Q: A phenylalanine near the target's C-terminus lies amid the loops that form this site. The target is a leucine-rich repeat domain-containing protein from a Bacteroidaceae bacterium.

Target sequence: MKRNLLFTLMALLPIVANAYNAKIDGIYYNFSGENATVTSDGTNSYTGEVVIPESVIYNGGVYRVTSIGYRAFYGCSGLTSVTIPNSVTEIGDMVFNGCSSLTSVTIPESVTSISGSAFYGCI

Starting binder: SRTLPSPKVMFRLLVKKAKEHGIPAEKIKENFDEIMDEVLKELLEQNEPPTKEESWEIVLKILKKQ

Predicted starting complex, target first:
């Protein structure tokens, strides 16, 4: 590996750490296998009401939305409501960090795992 | 039902209860992340959020550990 170009490219990788594979109807997704994880574009990308679908279609593939990823709603102080579908089983770390305008959160029975600090920064 | 009040509402209710027991609001704030983790754990285990009384018992348990 030559140090100048590859080192510079490696130093830039953290800038896109919250990169996504697709944005569909205002929601950002990463895909793995036949599953989708809700994510962000690395900013406070969500406001108002967000309704997460059970599945999405992308490039001819059907992906089941099974998780809400690390910091997906991080810093989204204008987010008032999130509807989480029954396809979701995991809610990641700091997902609602900074969501100071949420009025309530309903966790579907399908969710069996919530990482710590999910609500850090909401006060 | 697995519907929680907002974290701000829960914080304000717990601070009000803490005041009644002579506990500074700072104790609730410092421990709020752990309090919410236990509230969520209870919600997952019982399929419903803890009551206000049960939430206060979570607070007392956490403060006793210190």
């Amino acid at each position: 590996m030559k140090r100048n170009l590859l080192f510079t490219l490696m130093a830039l990788l953290p800038i896109v750490a919250n990169a996504y594979n697709a944005k569909i109807d205002g929601i950002y997704y990463n895909f793995s296998g036949e599953n989708a994880t809700v994510t962000s574009d690395g900013t406070n990308s969500y406001t108002g009401e967000v309704v997460i679908p059970e599945s999405v279609i992308y490039n001819g593939g059907v992906y089941r939305v099974t998780s809400i990823g690390y910091r997906a709603f991080y810093g989204c102080s204008g987010l008032t409501s999130v509807t989480i579908p029954n396809s979701v089983t995991e809610i990641g770390d700091m997902v609602f960090n900074g969501c100071s305008s949420l009025t309530s959160v309903t966790i579907p029975e399908s969710v069996t795992s919530i990482s710590g600090s999910a609500f850090y920064g909401c006060i | 039902s697995r519907t929680l009040p907002s974290p701000k509402v829960m914080f304000r209710l717990l601070v009000k209860k803490a005041k009644e027991h002579g506990i500074p609001a700072e104790k609730i704030k410092e421990n709020f992340d752990e309090i919410m983790d236990e509230v969520l754990k209870e919600l997952l285990e019982q399929n419903e959020p803890p009551t206000k009384e049960e939430s206060w018992e979570i607070v007392l348990k956490i403060l006793k550990k210190q």

How do they meet?

A: The 66-residue minibinder runs its opening loop along the target's Thr103 to Glu109, while two helices gather around the target's Phe119 and its neighbors. All structures and binding effects here are computed, not measured. Edited residues are always the binder's, and each mutant is made from, and compared with, the best design so far.

Q: What does aspartate 33 to glutamate do?

A: Asp33, in helix 2, rests against the target's Tyr120. Predicted affinity decreases. The mutant has no reliable placement, so its contacts are unknown; the longer acid may fit poorly.

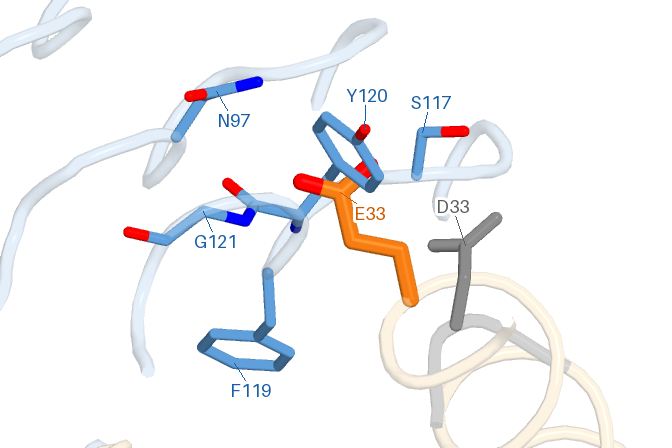
Aspartate 33 to glutamate near Tyr120, overlaid on the earlier pose, with the old side chain gray, the new orange and target residues blue. Here and below, any dashes link polar atoms that lie close in one sampled model; a bond that most other predictions lack is treated as absent in the text.

Q: And proline 7 to glutamine?

A: Pro7, in helix 1, touches the target's Phe119 and Cys122. The edit is predicted to be damaging, and the pose becomes uncertain. A rigid, nonpolar ring probably suits that greasy patch better than a flexible amide.

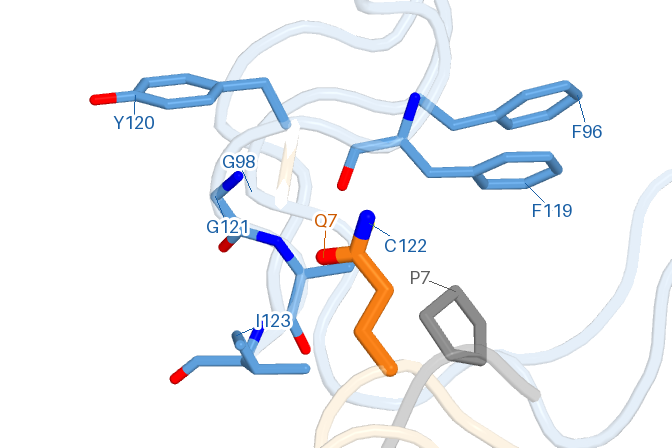
Proline 7 to glutamine, overlaid near Phe119 and Cys122.

Q: Lysine 8 to arginine, with phenylalanine 11 to aspartate?

A: Both helix 1 residues touch the target's Ile123, and Lys8 hydrogen-bonds to the target's Ser100 backbone. Computed binding goes down, with no dependable pose. A charge beside isoleucine is plausibly costly, though either edit could be responsible.

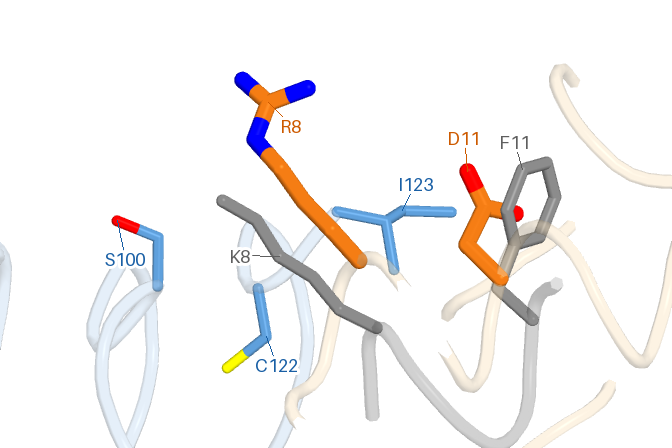
Lysine 8 to arginine and phenylalanine 11 to aspartate, overlaid near Ser100 and Ile123.

Q: Proline 7 to methionine, with phenylalanine 11 to arginine?

A: The old rings cover the target's Phe119, Cys122 and Ile123. This mutant underperforms in silico and cannot be placed reliably. Losing both may loosen helix 1's nonpolar footing.

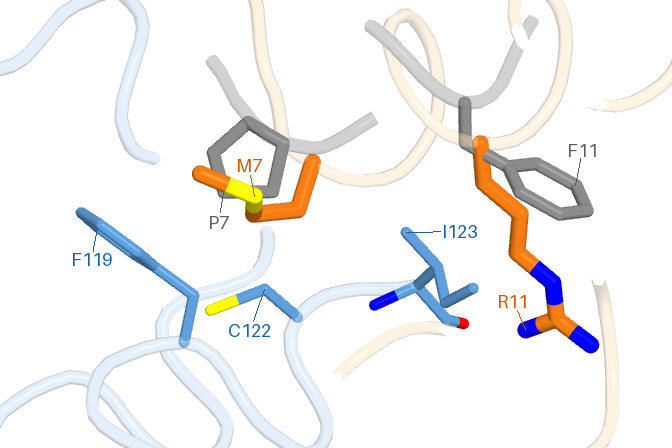
Proline 7 to methionine and phenylalanine 11 to arginine, overlaid near Phe119, Cys122 and Ile123.

Q: Serine 6 to leucine, with leucine 40 to alanine?

A: Ser6, in the opening loop, pairs backbones with the target's Thr103; Leu40, in helix 2, meets the target's Ile114 and Phe119. The mutant is inferior by the score, its pose unresolved. Alanine may leave a hollow, or leucine crowd the loop.

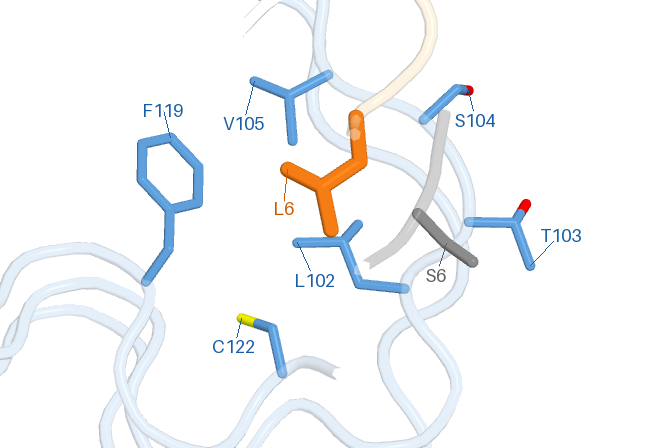
Serine 6 to leucine near Leu102 and Thr103.

Q: What about lysine 8 to glycine?

A: Lys8 spans the target's Ser100 and Ile123. Predicted affinity decreases, and no clear arrangement emerges. Glycine removes the hydrogen-bonding side chain and may also destabilize the helix.

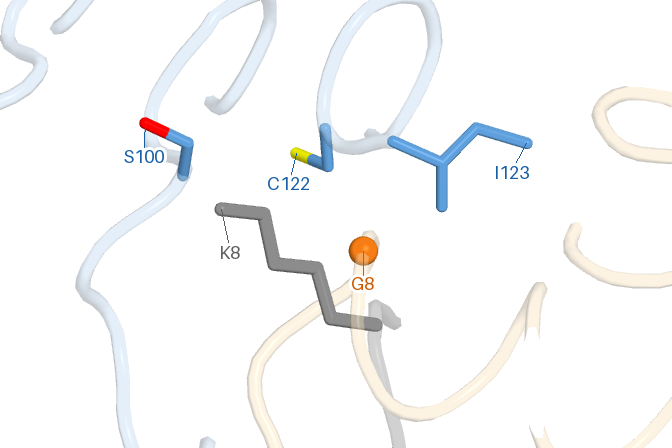
Lysine 8 to glycine, overlaid near Ser100 and Ile123.

Q: Proline 5 to threonine, with lysine 8 to isoleucine?

A: Pro5, in the loop, grazes the target's Thr103 and Ser104, while Lys8 bonds to the target's Ser100. Computed binding goes down and the placement is doubtful. Isoleucine's side chain cannot hydrogen-bond, which may contribute.

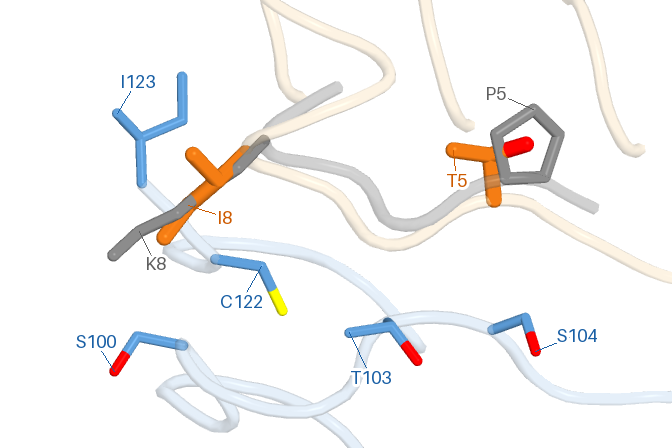
Lysine 8 to isoleucine and proline 5 to threonine near Ser100, Thr103 and Ser104.

Q: Leucine 4 to glycine, with asparagine 47 to glutamate?

A: Leu4 pairs backbones with the target's Val105 and touches its Phe119; Asn47, in a later loop, has no lasting contact. The pair is predicted to be damaging, leaving the pose unsettled. Glycine may uncover that phenylalanine and slacken the opening loop.

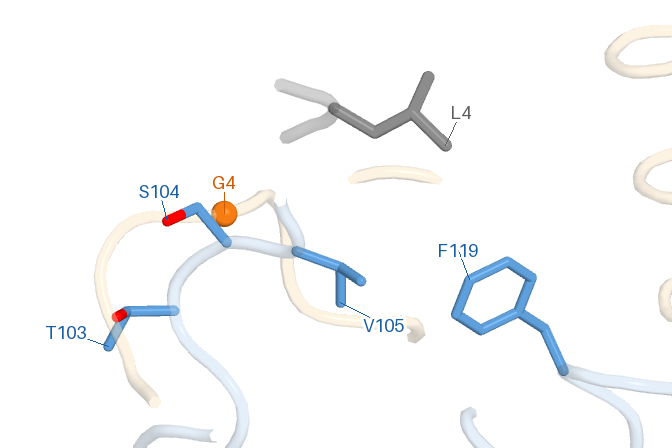
Leucine 4 to glycine, overlaid near Val105 and Phe119.

Q: Aspartate 37 to glutamate, with glutamate 42 to leucine?

A: In helix 2, Asp37 hydrogen-bonds to the target's Ser117 backbone, and Glu42 has no regular partner. The mutant outperforms in silico, so both edits carry forward. Glu37 now touches the target's Gly116 and Tyr120, hydrogen-bonding to the latter, and the binder's Asp33 gains a bond to the target's Gly121 backbone. Leu42 stays clear. Glutamate's longer reach is a plausible cause, though it is not isolated.

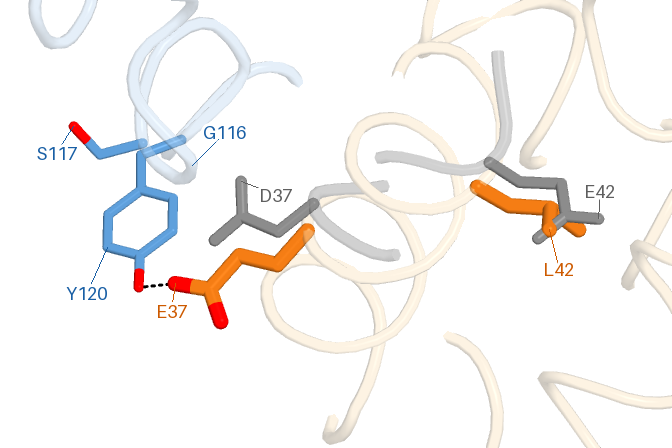
Aspartate 37 to glutamate and glutamate 42 to leucine, shown with Gly116, Ser117 and Tyr120.

Q: Valine 9 to alanine, with phenylalanine 32 to tyrosine?

A: Val9, in helix 1, touches the target's Thr103; Phe32, in helix 2, touches the target's Ile123. Predicted affinity decreases sharply. Without a trustworthy pose, the effects of a smaller side chain and an added hydroxyl cannot be separated.

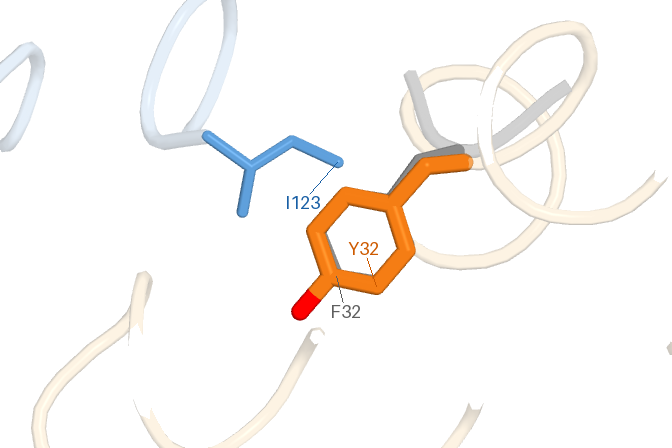
Phenylalanine 32 to tyrosine, overlaid near Ile123.

Q: Leucine 4 to tyrosine, with glutamate 37 to threonine?

A: Leu4 pairs with the target's Val105, and Glu37 bonds to the target's Tyr120. The mutant is far inferior by the score, with no credible placement. Threonine is probably too short for that bond, and tyrosine may fit the loop poorly.

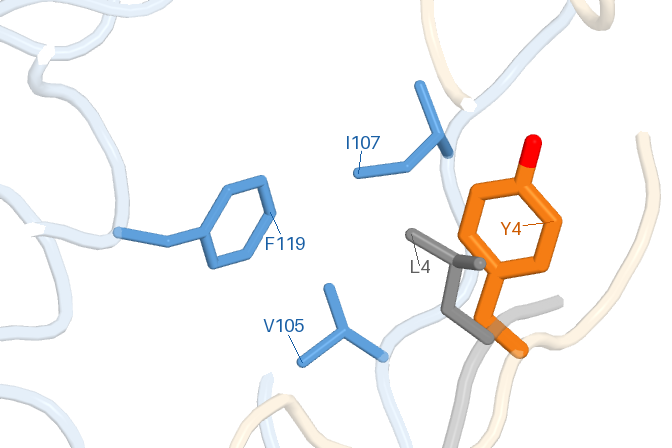
Leucine 4 to tyrosine near Val105, Ile107 and Phe119.

Q: Arginine 2 to leucine, with lysine 8 to leucine?

A: Arg2, in the opening loop, hydrogen-bonds to the backbone of the target's Ile107, Pro108 and Val111 and lies against its Glu109. Lys8 touches the target's Ser100. Computed binding goes down steeply, and the pose is unclear. Removing two positively charged hydrogen-bond donors probably weakens the polar anchoring.

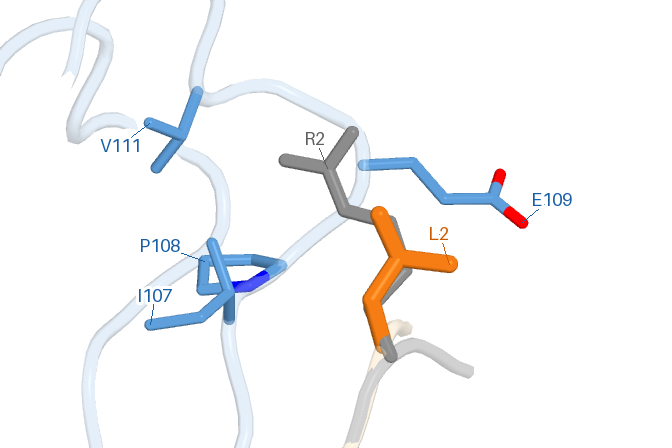
Arginine 2 to leucine near Ile107, Pro108, Glu109 and Val111.

Q: What does proline 5 to glutamate do?

A: Pro5 only brushes the target's Thr103 and Ser104. The edit is predicted to be advantageous and is kept. Glu5 itself just skims Ser104, but the binder's Leu4 regains the target's Phe119 and Lys8 regains its Ser100 bond, while the binder's Thr3 and Ser6 lose contacts. Removing proline's constraint may let the loop settle differently.

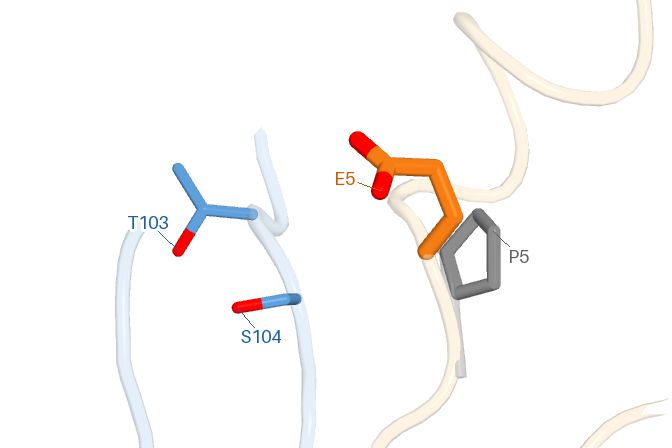
Proline 5 to glutamate beside Thr103 and Ser104.

Q: And leucine 40 to methionine?

A: Leu40 sits against the target's Ile114 and Phe119. This mutant underperforms in silico. Met40 keeps both partners, so the contacts do not explain the result; branched leucine may simply fit more snugly.

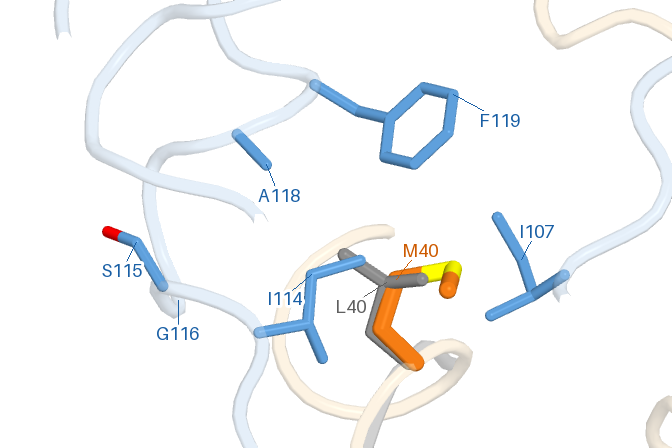
Leucine 40 to methionine near Ile114 and Phe119.

Q: Arginine 2 to leucine, with leucine 40 to tyrosine?

A: Arg2 grips the target's backbone around Pro108, and Leu40 covers the target's Ile114 and Phe119. The combination is predicted to be severely damaging, with no firm pose. Leucine lacks arginine's donors, and tyrosine may be too bulky.

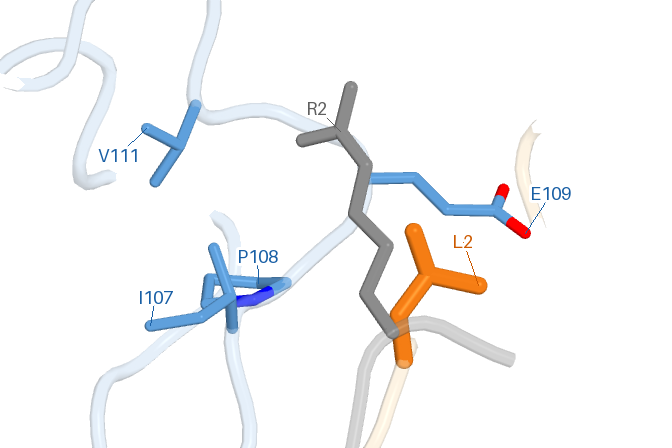
Arginine 2 to leucine beside Pro108 and Val111.

Q: What about arginine 2 to tyrosine?

A: Arg2 contacts the target's Ile107, Pro108, Glu109 and Val111. Predicted affinity decreases greatly. Tyr2 keeps the backbone pairing with Ile107 and still touches Glu109, but the bonds to Pro108 and Val111 vanish, as does the binder's Lys8 bond. This suggests that arginine's charged, hydrogen-bonding tip matters more than bulk.

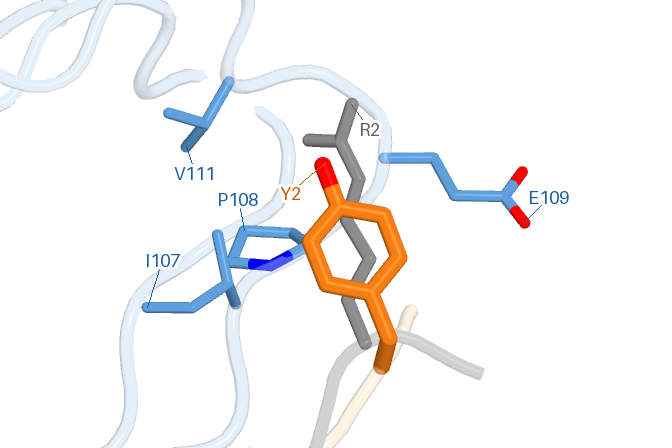
Arginine 2 to tyrosine near Ile107, Pro108, Glu109 and Val111.

Q: Leucine 4 to methionine, with glutamate 37 to tyrosine?

A: Leu4 meets the target's Val105 and Phe119; Glu37 meets the target's Gly116 and Tyr120. The mutant underperforms badly in silico. Met4 keeps the backbone pairing but leaves Phe119, and Tyr37 touches Gly116 without bonding to Tyr120. The binder's Lys8 and Asp33 lose bonds too. These losses probably outweigh new contacts along the loop.

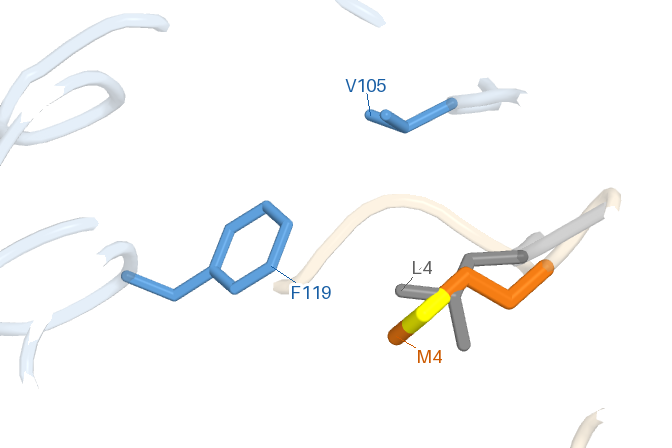
Leucine 4 to methionine near Val105 and Phe119.

Q: Aspartate 33 to methionine?

A: Asp33 touches the target's Tyr120 and bonds to its Gly121 backbone. Computed binding goes down a long way. Met33 touches the target's Ser117 and Tyr120, but the Gly121 bond disappears, along with those from the binder's Glu37 and Lys8. Since glutamate also fares worse here, both short length and polarity seem to matter.

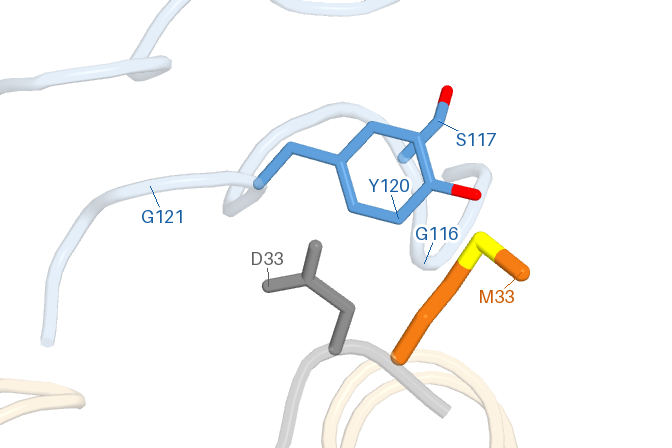
Aspartate 33 to methionine near Ser117, Tyr120 and Gly121.

Q: Phenylalanine 32 to tyrosine, with lysine 65 to glutamate?

A: Phe32 touches the target's Ile123; Lys65, in helix 3, makes no persistent contact. The mutant is superior by the score, and both edits stay. Tyr32 hydrogen-bonds to the target's Phe119 backbone and lies along its Tyr120 through Ile123, while Glu65 remains away from the target. The hydroxyl plausibly helps, though it is not tested alone. Its earlier poor showing may therefore reflect Ala9, or the proline then at position 5.

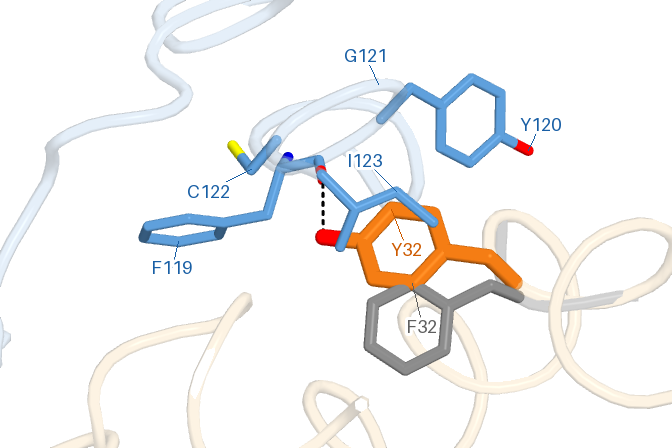
Phenylalanine 32 to tyrosine beside Phe119, Tyr120, Gly121, Cys122 and Ile123.

Q: Which design is best overall?

A: That mutant, which carries Glu5, Tyr32, Glu37, Leu42 and Glu65. It is far superior to the start by the score, and its interface is confidently predicted.

Final binder: SRTLESPKVMFRLLVKKAKEHGIPAEKIKENYDEIMEEVLKLLLEQNEPPTKEESWEIVLKILKEQ

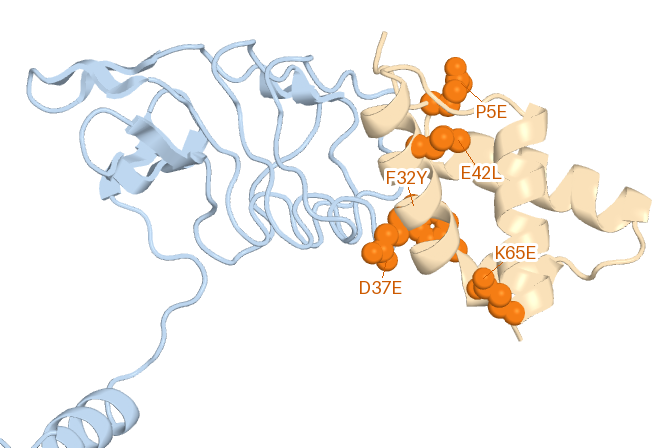
The final complex, with the target pale blue, the binder pale orange and side chains that differ from the start as orange spheres.

Q: What does this target want from a binder?

A: The predictions favor an opening loop that pairs with the target's Val105 and Ile107, with the binder's Arg2 donating hydrogen bonds to nearby backbone. Binder position 5 does better with glutamate than proline.

They favor nonpolar cover for the target's Ile114, Phe119, Cys122 and Ile123, supplied by the binder's Leu4, Pro7, Phe11, Met36, Leu40 and Leu44, although Met36 and Leu44 are never varied. Around that patch they favor binder side chains with the right reach for hydrogen bonds: Lys8 to the target's Ser100, Tyr32 to its Phe119 backbone, short Asp33 to its Gly121 and longer Glu37 to its Tyr120.

They disfavor replacing the binder's Arg2, Pro7, Lys8 or Asp33, and even the mild swap of Leu40 for methionine. On evidence from paired edits only, they also argue against charge at binder position 11 and against replacing Leu4 or Glu37.